# Nanobody mutations against a Paenibacillus STAS/SEC14 domain-containing protein

The starting design is a 113-residue nanobody (VHH) that has no reliably predicted way of sitting on its target, a STAS/SEC14 domain-containing protein from Paenibacillus. All structures and binding effects described here come from computation, not from experiment.

Target sequence: MSSNTVIEIDKAKKVVHAVLDGFPAPDAAAKTLQNYNNIVGGIDAKEYSLLIDCAKMGVFQPESVPALEKLFKLYMETGFKHVVFVNPTNTVAAMQLRRIARGVQGFTGQFVDSAEKAWEVCAK

Starting nanobody: QVQLQESGGGLVQAGGSLRLSCAASGNTFSKHAFGWYRQAPGKEREFVAAILKNIFEIYADSVKGRFTISRDNAKNTVYLQMNSLKPEDTAVYYCASNVEDYWGQGTQVTVSS

Predicted structure:
Amino acid sequence: MSSNTVIEIDKAKKVVHAVLDGFPAPDAAAKTLQNYNNIVGGIDAKEYSLLIDCAKMGVFQPESVPALEKLFKLYMETGFKHVVFVNPTNTVAAMQLRRIARGVQGFTGQFVDSAEKAWEVCAK
Amino acid sequence: QVQLQESGGGLVQAGGSLRLSCAASGNTFSKHAFGWYRQAPGKEREFVAAILKNIFEIYADSVKGRFTISRDNAKNTVYLQMNSLKPEDTAVYYCASNVEDYWGQGTQVTVSS
């Protein structure tokens, strides 16, 4: 698998940093999820935080809801110390993500308004 | 440290179905993501489907609605159910684990018109 600029790991800060801003083609999505799995399989997730930058995420259609629910469930089941989302700047998209989060059983992610604040939460 | 063995390939008429199996051996099956890839003669290997933790199933657009990936953790086996087969689906199909970059030997699927 080639490197994927959507998901990065910072071993010094113990943060997995991901960007969630759209729905890539299936082969790109599969590579992104496989890269996520490779990264989390190589660490003790309880020692790491997950930072998901949604700042550029646009409004999405109802057909996308099941995939996002599955993705949020995956994030919760992985067992990170902190899971932190940067809110979309688009307020409708932000409301859509919050509604999805409320529907995911066991959701403990935090939503913040900037990447700077997200990194502060991950550092705790 | 996973070993993969595909089976279930063969010759089938267009419109028919086949089910491919990928038996995984070794440790840590439950930690691996698995995928199916295919390669036709003279073409690059292409993505078909992937499954991550029984949560995510991802399909190439060309097979969506016709193929179904699944896994049985009790049998350490990954499946690809292929329905409504077309001549364009003719290829060697490979099972792969992405965690340790292991590939099976491949199984030939030939779809005649």

Residues are numbered sequentially along each chain, not by an antibody numbering scheme. Every mutation is in the nanobody, and each mutant is made from the best design so far and compared with it.

## 1. I55F

I55F, in CDR2, reduces predicted binding. Phenylalanine offers a broader, stiffer nonpolar surface than isoleucine, but neither version of the nanobody settles convincingly on the target, so there are no contacts to explain the difference. The starting design is retained.

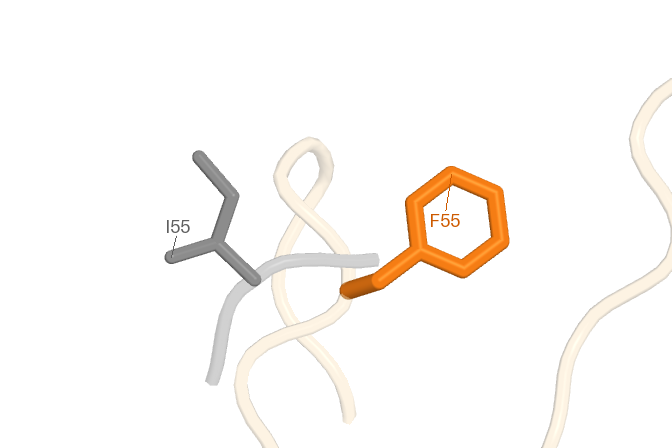
I55F with the old binder laid onto the new pose and no target residue near enough to draw; close-ups show old side chains in gray, new ones in orange and target residues in blue. The close-ups each come from a single predicted structure, whose polar contacts are dashed; only those that persist from model to model count as bonds in the text.

## 2. A33M

With A33M in CDR1, predicted binding is greatly improved. The nanobody now adopts a well-defined pose, with Met33 lying against Ala30, Leu33 and Gln34 on a target helix. Methionine's long, flexible, nonpolar side chain probably fills space that alanine's methyl group cannot reach. This mutant becomes the best design so far.

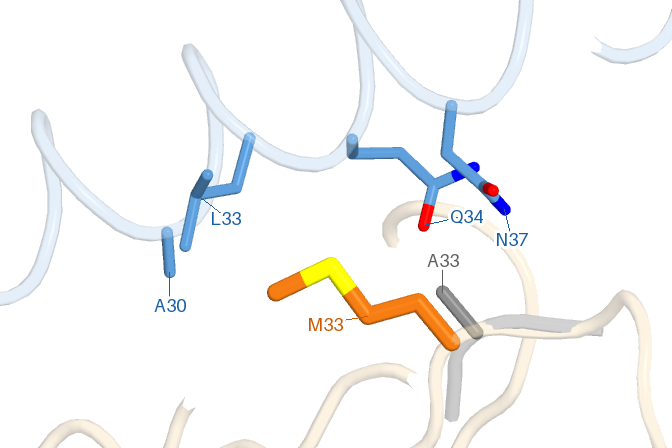
A33M beside target residues Ala30, Leu33, Gln34 and Asn37.

## 3. F56L

F56L, in CDR2, improves predicted binding. Leu56 meets the same target residues as the phenylalanine it replaces: Leu33, Lys70 and Leu71. Either side chain suits this largely hydrophobic patch. Elsewhere, the nanobody's Asn98 comes into contact with target Gln34, so the gain may reflect a small adjustment of the whole pose. Leu56 is carried forward alongside Met33.

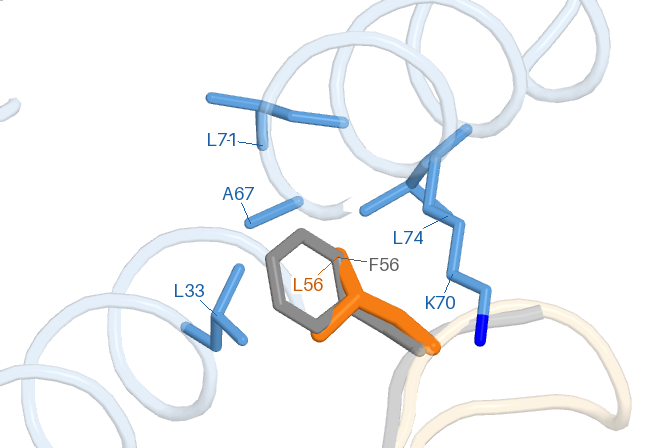
F56L among target residues Leu33, Ala67, Lys70, Leu71 and Leu74.

## 4. N98D

N98D, in CDR3, leaves predicted binding essentially unchanged. Asn98 rests against target Gln34 and forms a hydrogen bond with it. Aspartate, similar in shape but negatively charged, keeps the contact without the bond, which suggests that this bond contributes little. Asn98 stays.

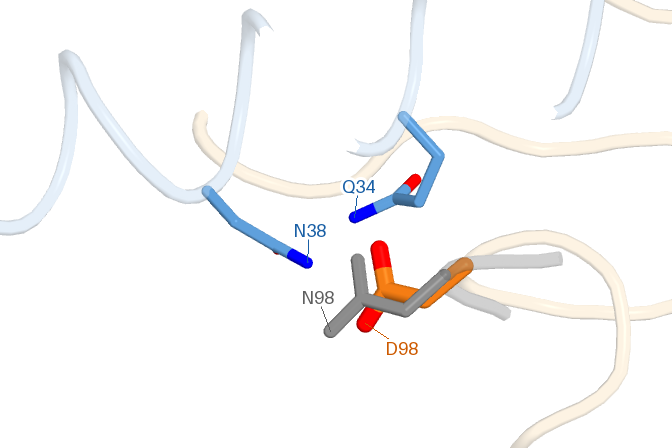
N98D near target residues Gln34 and Asn38.

## 5. K31R

Predicted binding is about the same after K31R in CDR1. The nanobody's Lys31 hydrogen-bonds to target Asn37 through its backbone, and Arg31 does likewise. A main-chain interaction can readily survive the exchange of one long, positive side chain for another. The mutation is not adopted.

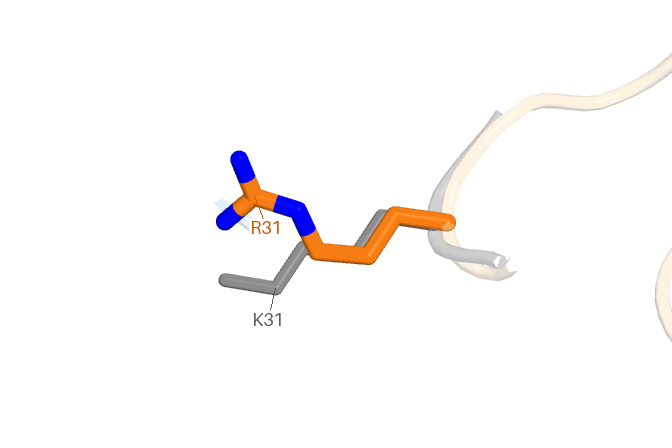
K31R, with no target residue close enough to be drawn.

## 6. I55F

I55F, now in the design carrying Met33 and Leu56, sharply reduces predicted binding. Ile55 lies against Lys73, Leu74 and Glu77 on a target helix, whereas the mutant has no dependable placement. The rigid ring may be hard to accommodate with the loop's current neighbors, although no mutant contacts are available to confirm this. The best design so far keeps Ile55.

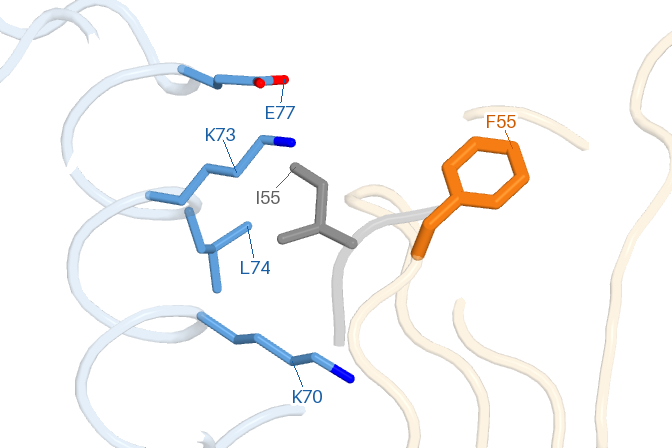
I55F laid onto the earlier design's pose, with target residues Lys70, Lys73, Leu74 and Glu77.

## 7. H32R

The CDR1 mutation H32R makes no appreciable difference to predicted binding. His32 only grazes target Asn37, and the longer, positively charged arginine does no more. The position appears too peripheral for the swap to matter by itself, and the mutant is set aside.

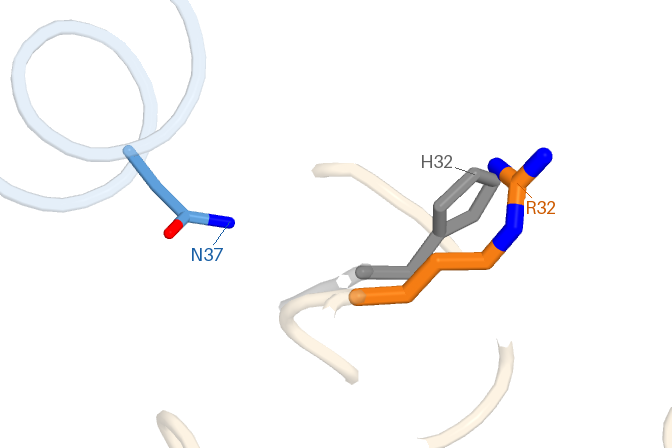
H32R next to target Asn37.

## 8. Y59P

Y59P, in CDR2, leaves predicted binding about level. Tyr59 and Pro59 both have only marginal contact with target Pro26. Removing an aromatic ring and constraining the backbone is a substantial change, so the interface seems to ask little of this position. Tyr59 remains.

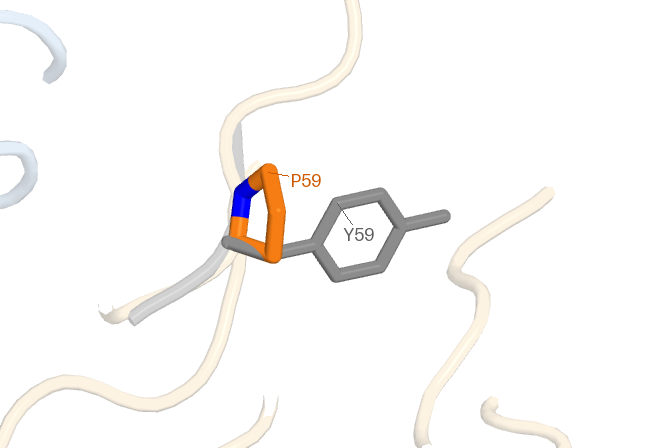
Y59P, with no target residue within drawing range.

## 9. H32R, I55F and L56F

Together, H32R in CDR1 and I55F and L56F in CDR2 improve predicted binding. Arg32 still just brushes target Asn37. Phe55 keeps isoleucine's contacts with target Lys73, Leu74 and Glu77 and adds Lys70, while Phe56 keeps target Leu33, Lys70 and Leu71 and adds Leu74. The nanobody's Leu52 also gains contact with target Leu33, and its Glu57 backbone forms a hydrogen bond to target Lys70.

The adjacent rings plausibly make a broader nonpolar surface against the leucines and the hydrocarbon stems of the lysines. Yet I55F alone was unfavorable, H32R alone was neutral, and Leu56 previously outperformed Phe56. The gain therefore seems to depend on the combination and cannot be assigned to one mutation. All three are carried forward, together with Met33.

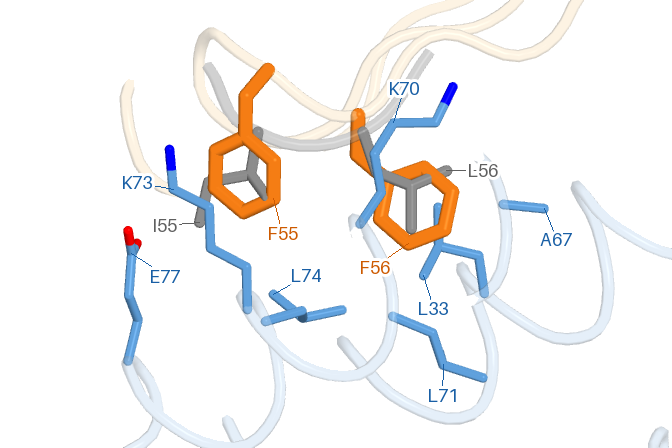
L56F and I55F against target residues Leu33, Ala67, Lys70, Leu71, Lys73, Leu74 and Glu77.

## 10. I58F

Predicted binding is reduced by I58F in CDR2. Ile58 fits against target Pro26, Ala29 and Ala30. Phe58 keeps Ala29 and reaches Leu33 but gives up Pro26 and Ala30, and the bond from the nanobody's Glu57 backbone to target Lys70 disappears. A compact, branched side chain seems to suit these small residues better than a ring, which may nudge the strand aside. Ile58 is kept.

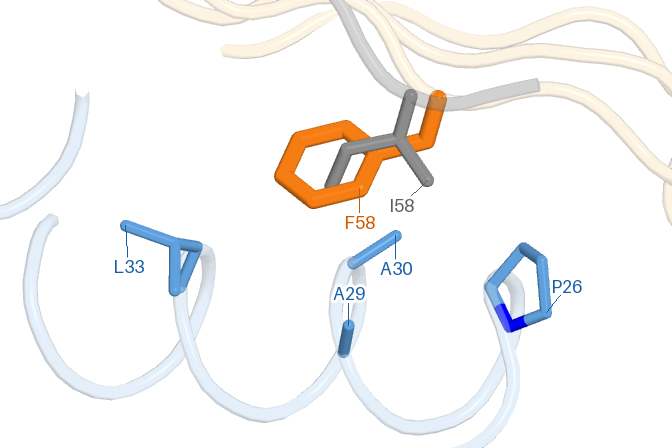
I58F with target residues Pro26, Ala29, Ala30 and Leu33.

## 11. E57L, I58M and Y59F

The CDR2 mutations E57L, I58M and Y59F jointly reduce predicted binding. Leu57 preserves the backbone hydrogen bond to target Lys70, and Phe59 remains at the edge of target Pro26. Met58 holds target Ala29 and Ala30 but trades Pro26 for Leu33, partly echoing Phe58. That shift could be the cost, as could losing glutamate's negative charge near a lysine, but this mutant cannot separate them. None of the three is retained.

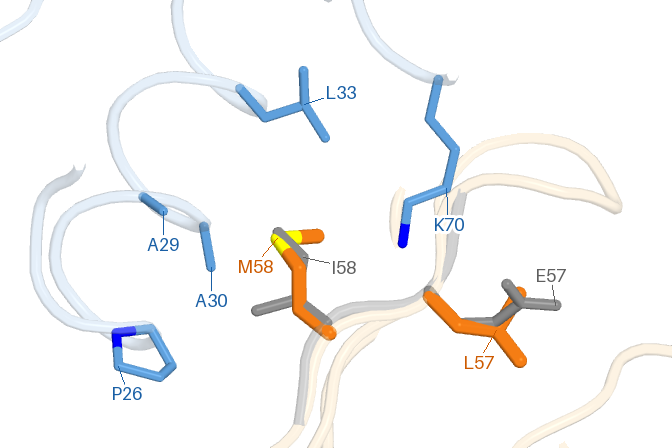
I58M and E57L near target residues Pro26, Ala29, Ala30, Leu33 and Lys70.

## 12. N98S

With N98S in CDR3, predicted binding is virtually unchanged. Asn98 leans on target Gln34, and the shorter serine hardly reaches it. Since thinning this contact has no clear cost, it probably bears little load. The best design so far keeps its asparagine.

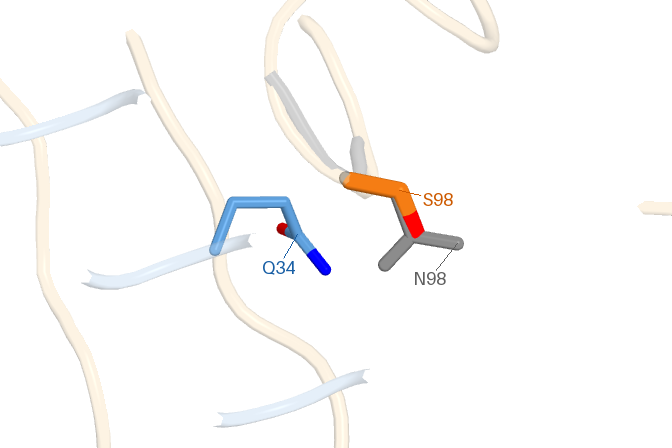
N98S beside target Gln34.

## 13. N98D

N98D, this time in the design with Phe55 and Phe56, again has no clear effect on predicted binding. Asparagine and aspartate both rest against target Gln34. The position evidently accepts small polar side chains with or without a negative charge, and Asn98 stays in place.

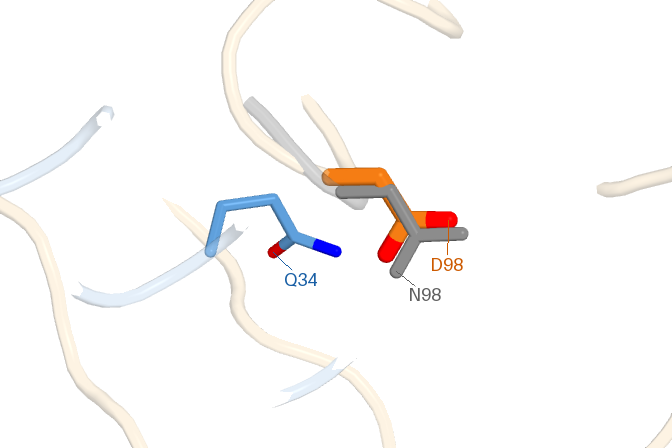
N98D beside target Gln34.

## 14. A50F

A50F, in CDR2, reduces predicted binding. Ala50 has only a glancing contact with target Ala30, and the much larger phenylalanine makes no more of it. Meanwhile, the nanobody's Glu57 backbone loses its hydrogen bond to target Lys70. The ring may disturb the seating of CDR2 while adding no useful packing, and it is not carried forward.

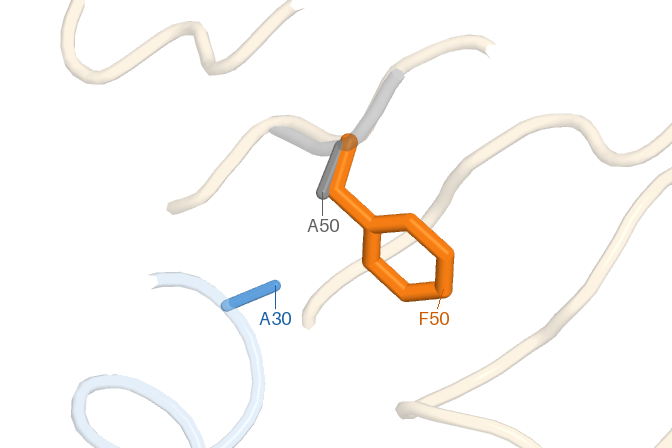
A50F near target Ala30.

## 15. A50L

Predicted binding is greatly reduced with A50L at the same position. Leu50 presses against target Ala30 more fully than alanine does, and the nanobody's Val99 gains a backbone hydrogen bond to target Gln34. However, Met33 loses its own contact with target Ala30, suggesting that leucine crowds it. Both larger residues at position 50 thus appear to upset an existing interaction, and Ala50 remains.

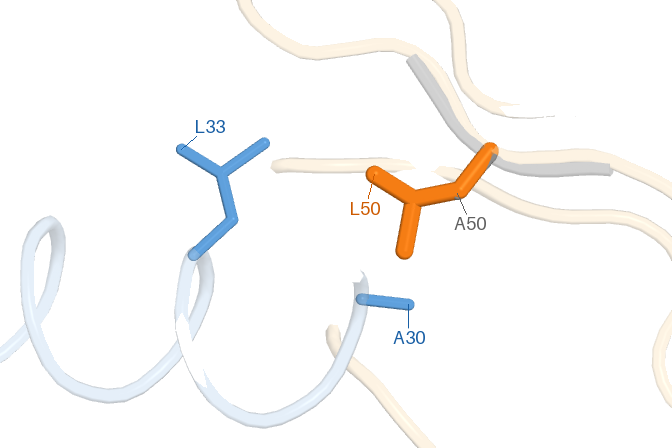
A50L with target residues Ala30 and Leu33.

## 16. Y59R

Y59R, in CDR2, neither improves nor reduces predicted binding appreciably. Arginine skims target Pro26, as tyrosine does. Tolerance of both proline and a long, charged side chain supports the view that position 59 lies on the fringe of the interface. The mutation is not taken up.

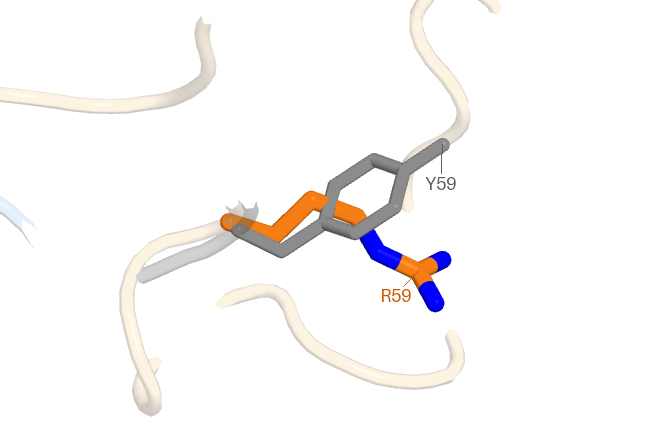
Y59R, with no target residue near enough to appear.

## 17. F55S, F56E and Y59N

Combining F55S, F56E and Y59N in CDR2 reduces predicted binding severely. Between them, the two phenylalanines cover target Leu33, Lys70, Leu71, Lys73, Leu74 and Glu77, while Tyr59 scarcely meets Pro26. The mutant's position on the target becomes uncertain. Replacing the rings with a small polar residue and a charged one is the likely cause, given the tolerance of position 59, but the individual effects are not isolated. The mutant is discarded.

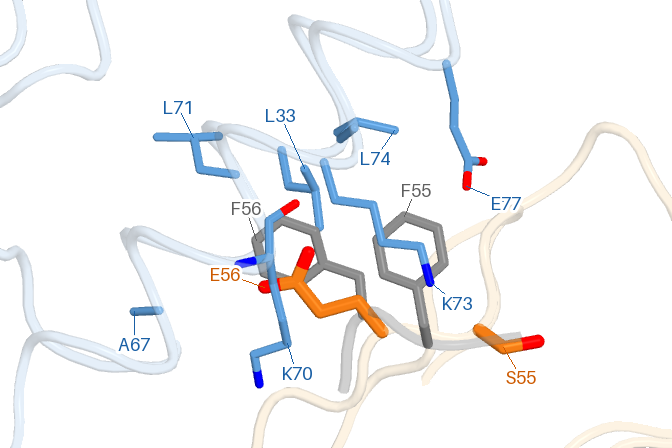
F56E and F55S laid onto the earlier design's pose, with target residues Leu33, Ala67, Lys70, Leu71, Lys73, Leu74 and Glu77.

## 18. R32S, A50T and F56G

R32S in CDR1, with A50T and F56G in CDR2, produces a large reduction in predicted binding. No trustworthy pose remains. Arg32 and Ala50 make only light contacts, with target Asn37 and Ala30 respectively, whereas Phe56 sits against target Leu33, Lys70, Leu71 and Leu74. Glycine removes that packing and probably loosens the loop, though threonine could also crowd position 50. These mutations are all dropped.

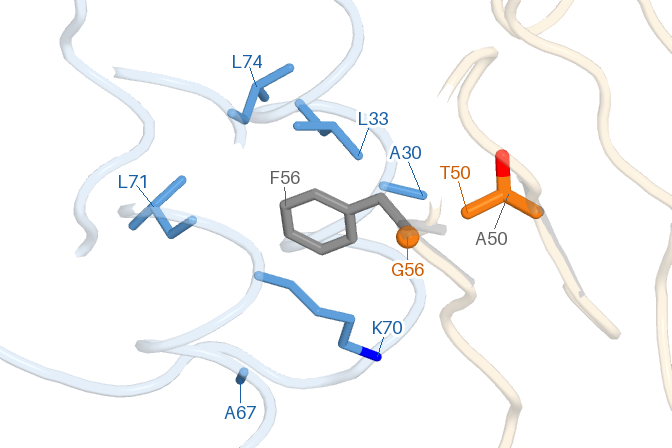
F56G and A50T laid onto the earlier design's pose, with target residues Ala30, Leu33, Ala67, Lys70, Leu71 and Leu74.

## 19. F56Y

The CDR2 mutation F56Y greatly reduces predicted binding. Phe56 nestles among target Leu33, Leu71, Leu74 and Lys70, but the tyrosine mutant cannot be placed with confidence. The only difference is a hydroxyl group, which may lack room or a hydrogen-bonding partner in this greasy patch. That reading fits the tolerance of leucine and phenylalanine here. Phe56 is retained.

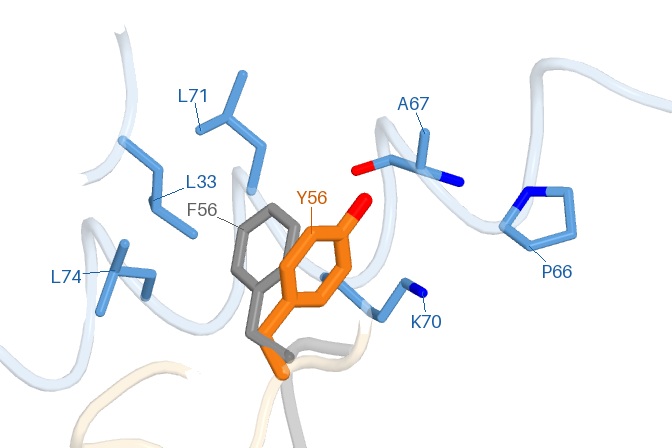
F56Y laid onto the earlier design's pose, with target residues Leu33, Pro66, Ala67, Lys70, Leu71 and Leu74.

## The resulting design

The best design overall is mutant 9, which differs from the start by H32R, A33M and I55F, with position 56 back at its original phenylalanine. Its predicted binding is far better than that of the starting design, and its interface is modelled with confidence.

Final nanobody: QVQLQESGGGLVQAGGSLRLSCAASGNTFSKRMFGWYRQAPGKEREFVAAILKNFFEIYADSVKGRFTISRDNAKNTVYLQMNSLKPEDTAVYYCASNVEDYWGQGTQVTVSS

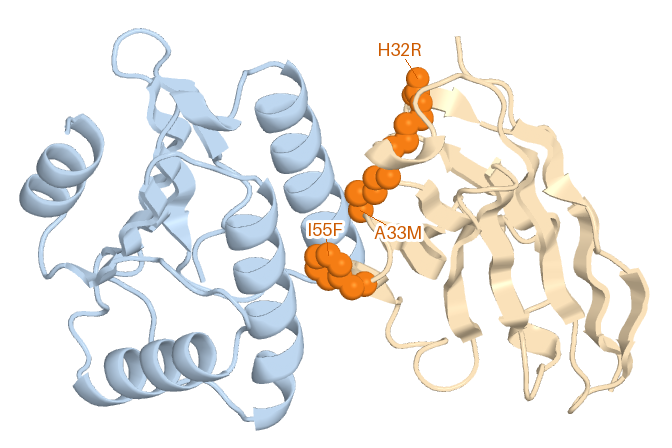
The whole final complex, with the target in pale blue, the nanobody in pale orange and side chains that differ from the start as orange spheres.

## What this target wants from a binder

The predictions favor nonpolar side chains fitted closely to a helical surface made of target residues from Pro26 to Asn37 and from Ala67 to Glu77. The nanobody's Met33 supplies a long, flexible contact with target Ala30, Leu33 and Gln34, and is the single change that first gives a defined pose. Position 56 needs a hydrophobic residue against target Leu33 and Leu71: leucine is preferred in the earlier setting, while phenylalanine serves in combination with Phe55 and Arg32. Phe55 covers target Lys70, Lys73, Leu74 and Glu77, but is favored only in that combination. Branched Ile58 suits target Pro26, Ala29 and Ala30.

Several contacts are never varied, so their importance is untested. The nanobody's framework Phe47 meets target Pro26, Asp27 and Ala30; Leu52 meets Leu33, Asn37 and Leu74; and Lys53 meets Leu74. In CDR3, Val99 lies against target Ala30, Lys31 and Gln34, and Glu100 forms a salt bridge with target Lys31.

Backbone hydrogen bonds from nanobody positions 31 and 57 to target Asn37 and Lys70 complete the modelled interface. Single substitutions at positions 31, 32, 59 and 98 make little predicted difference. The predictions argue against bulk at position 50, an aromatic ring at 58, tyrosine's hydroxyl at 56, and combinations that strip the hydrophobic side chains from positions 55 and 56.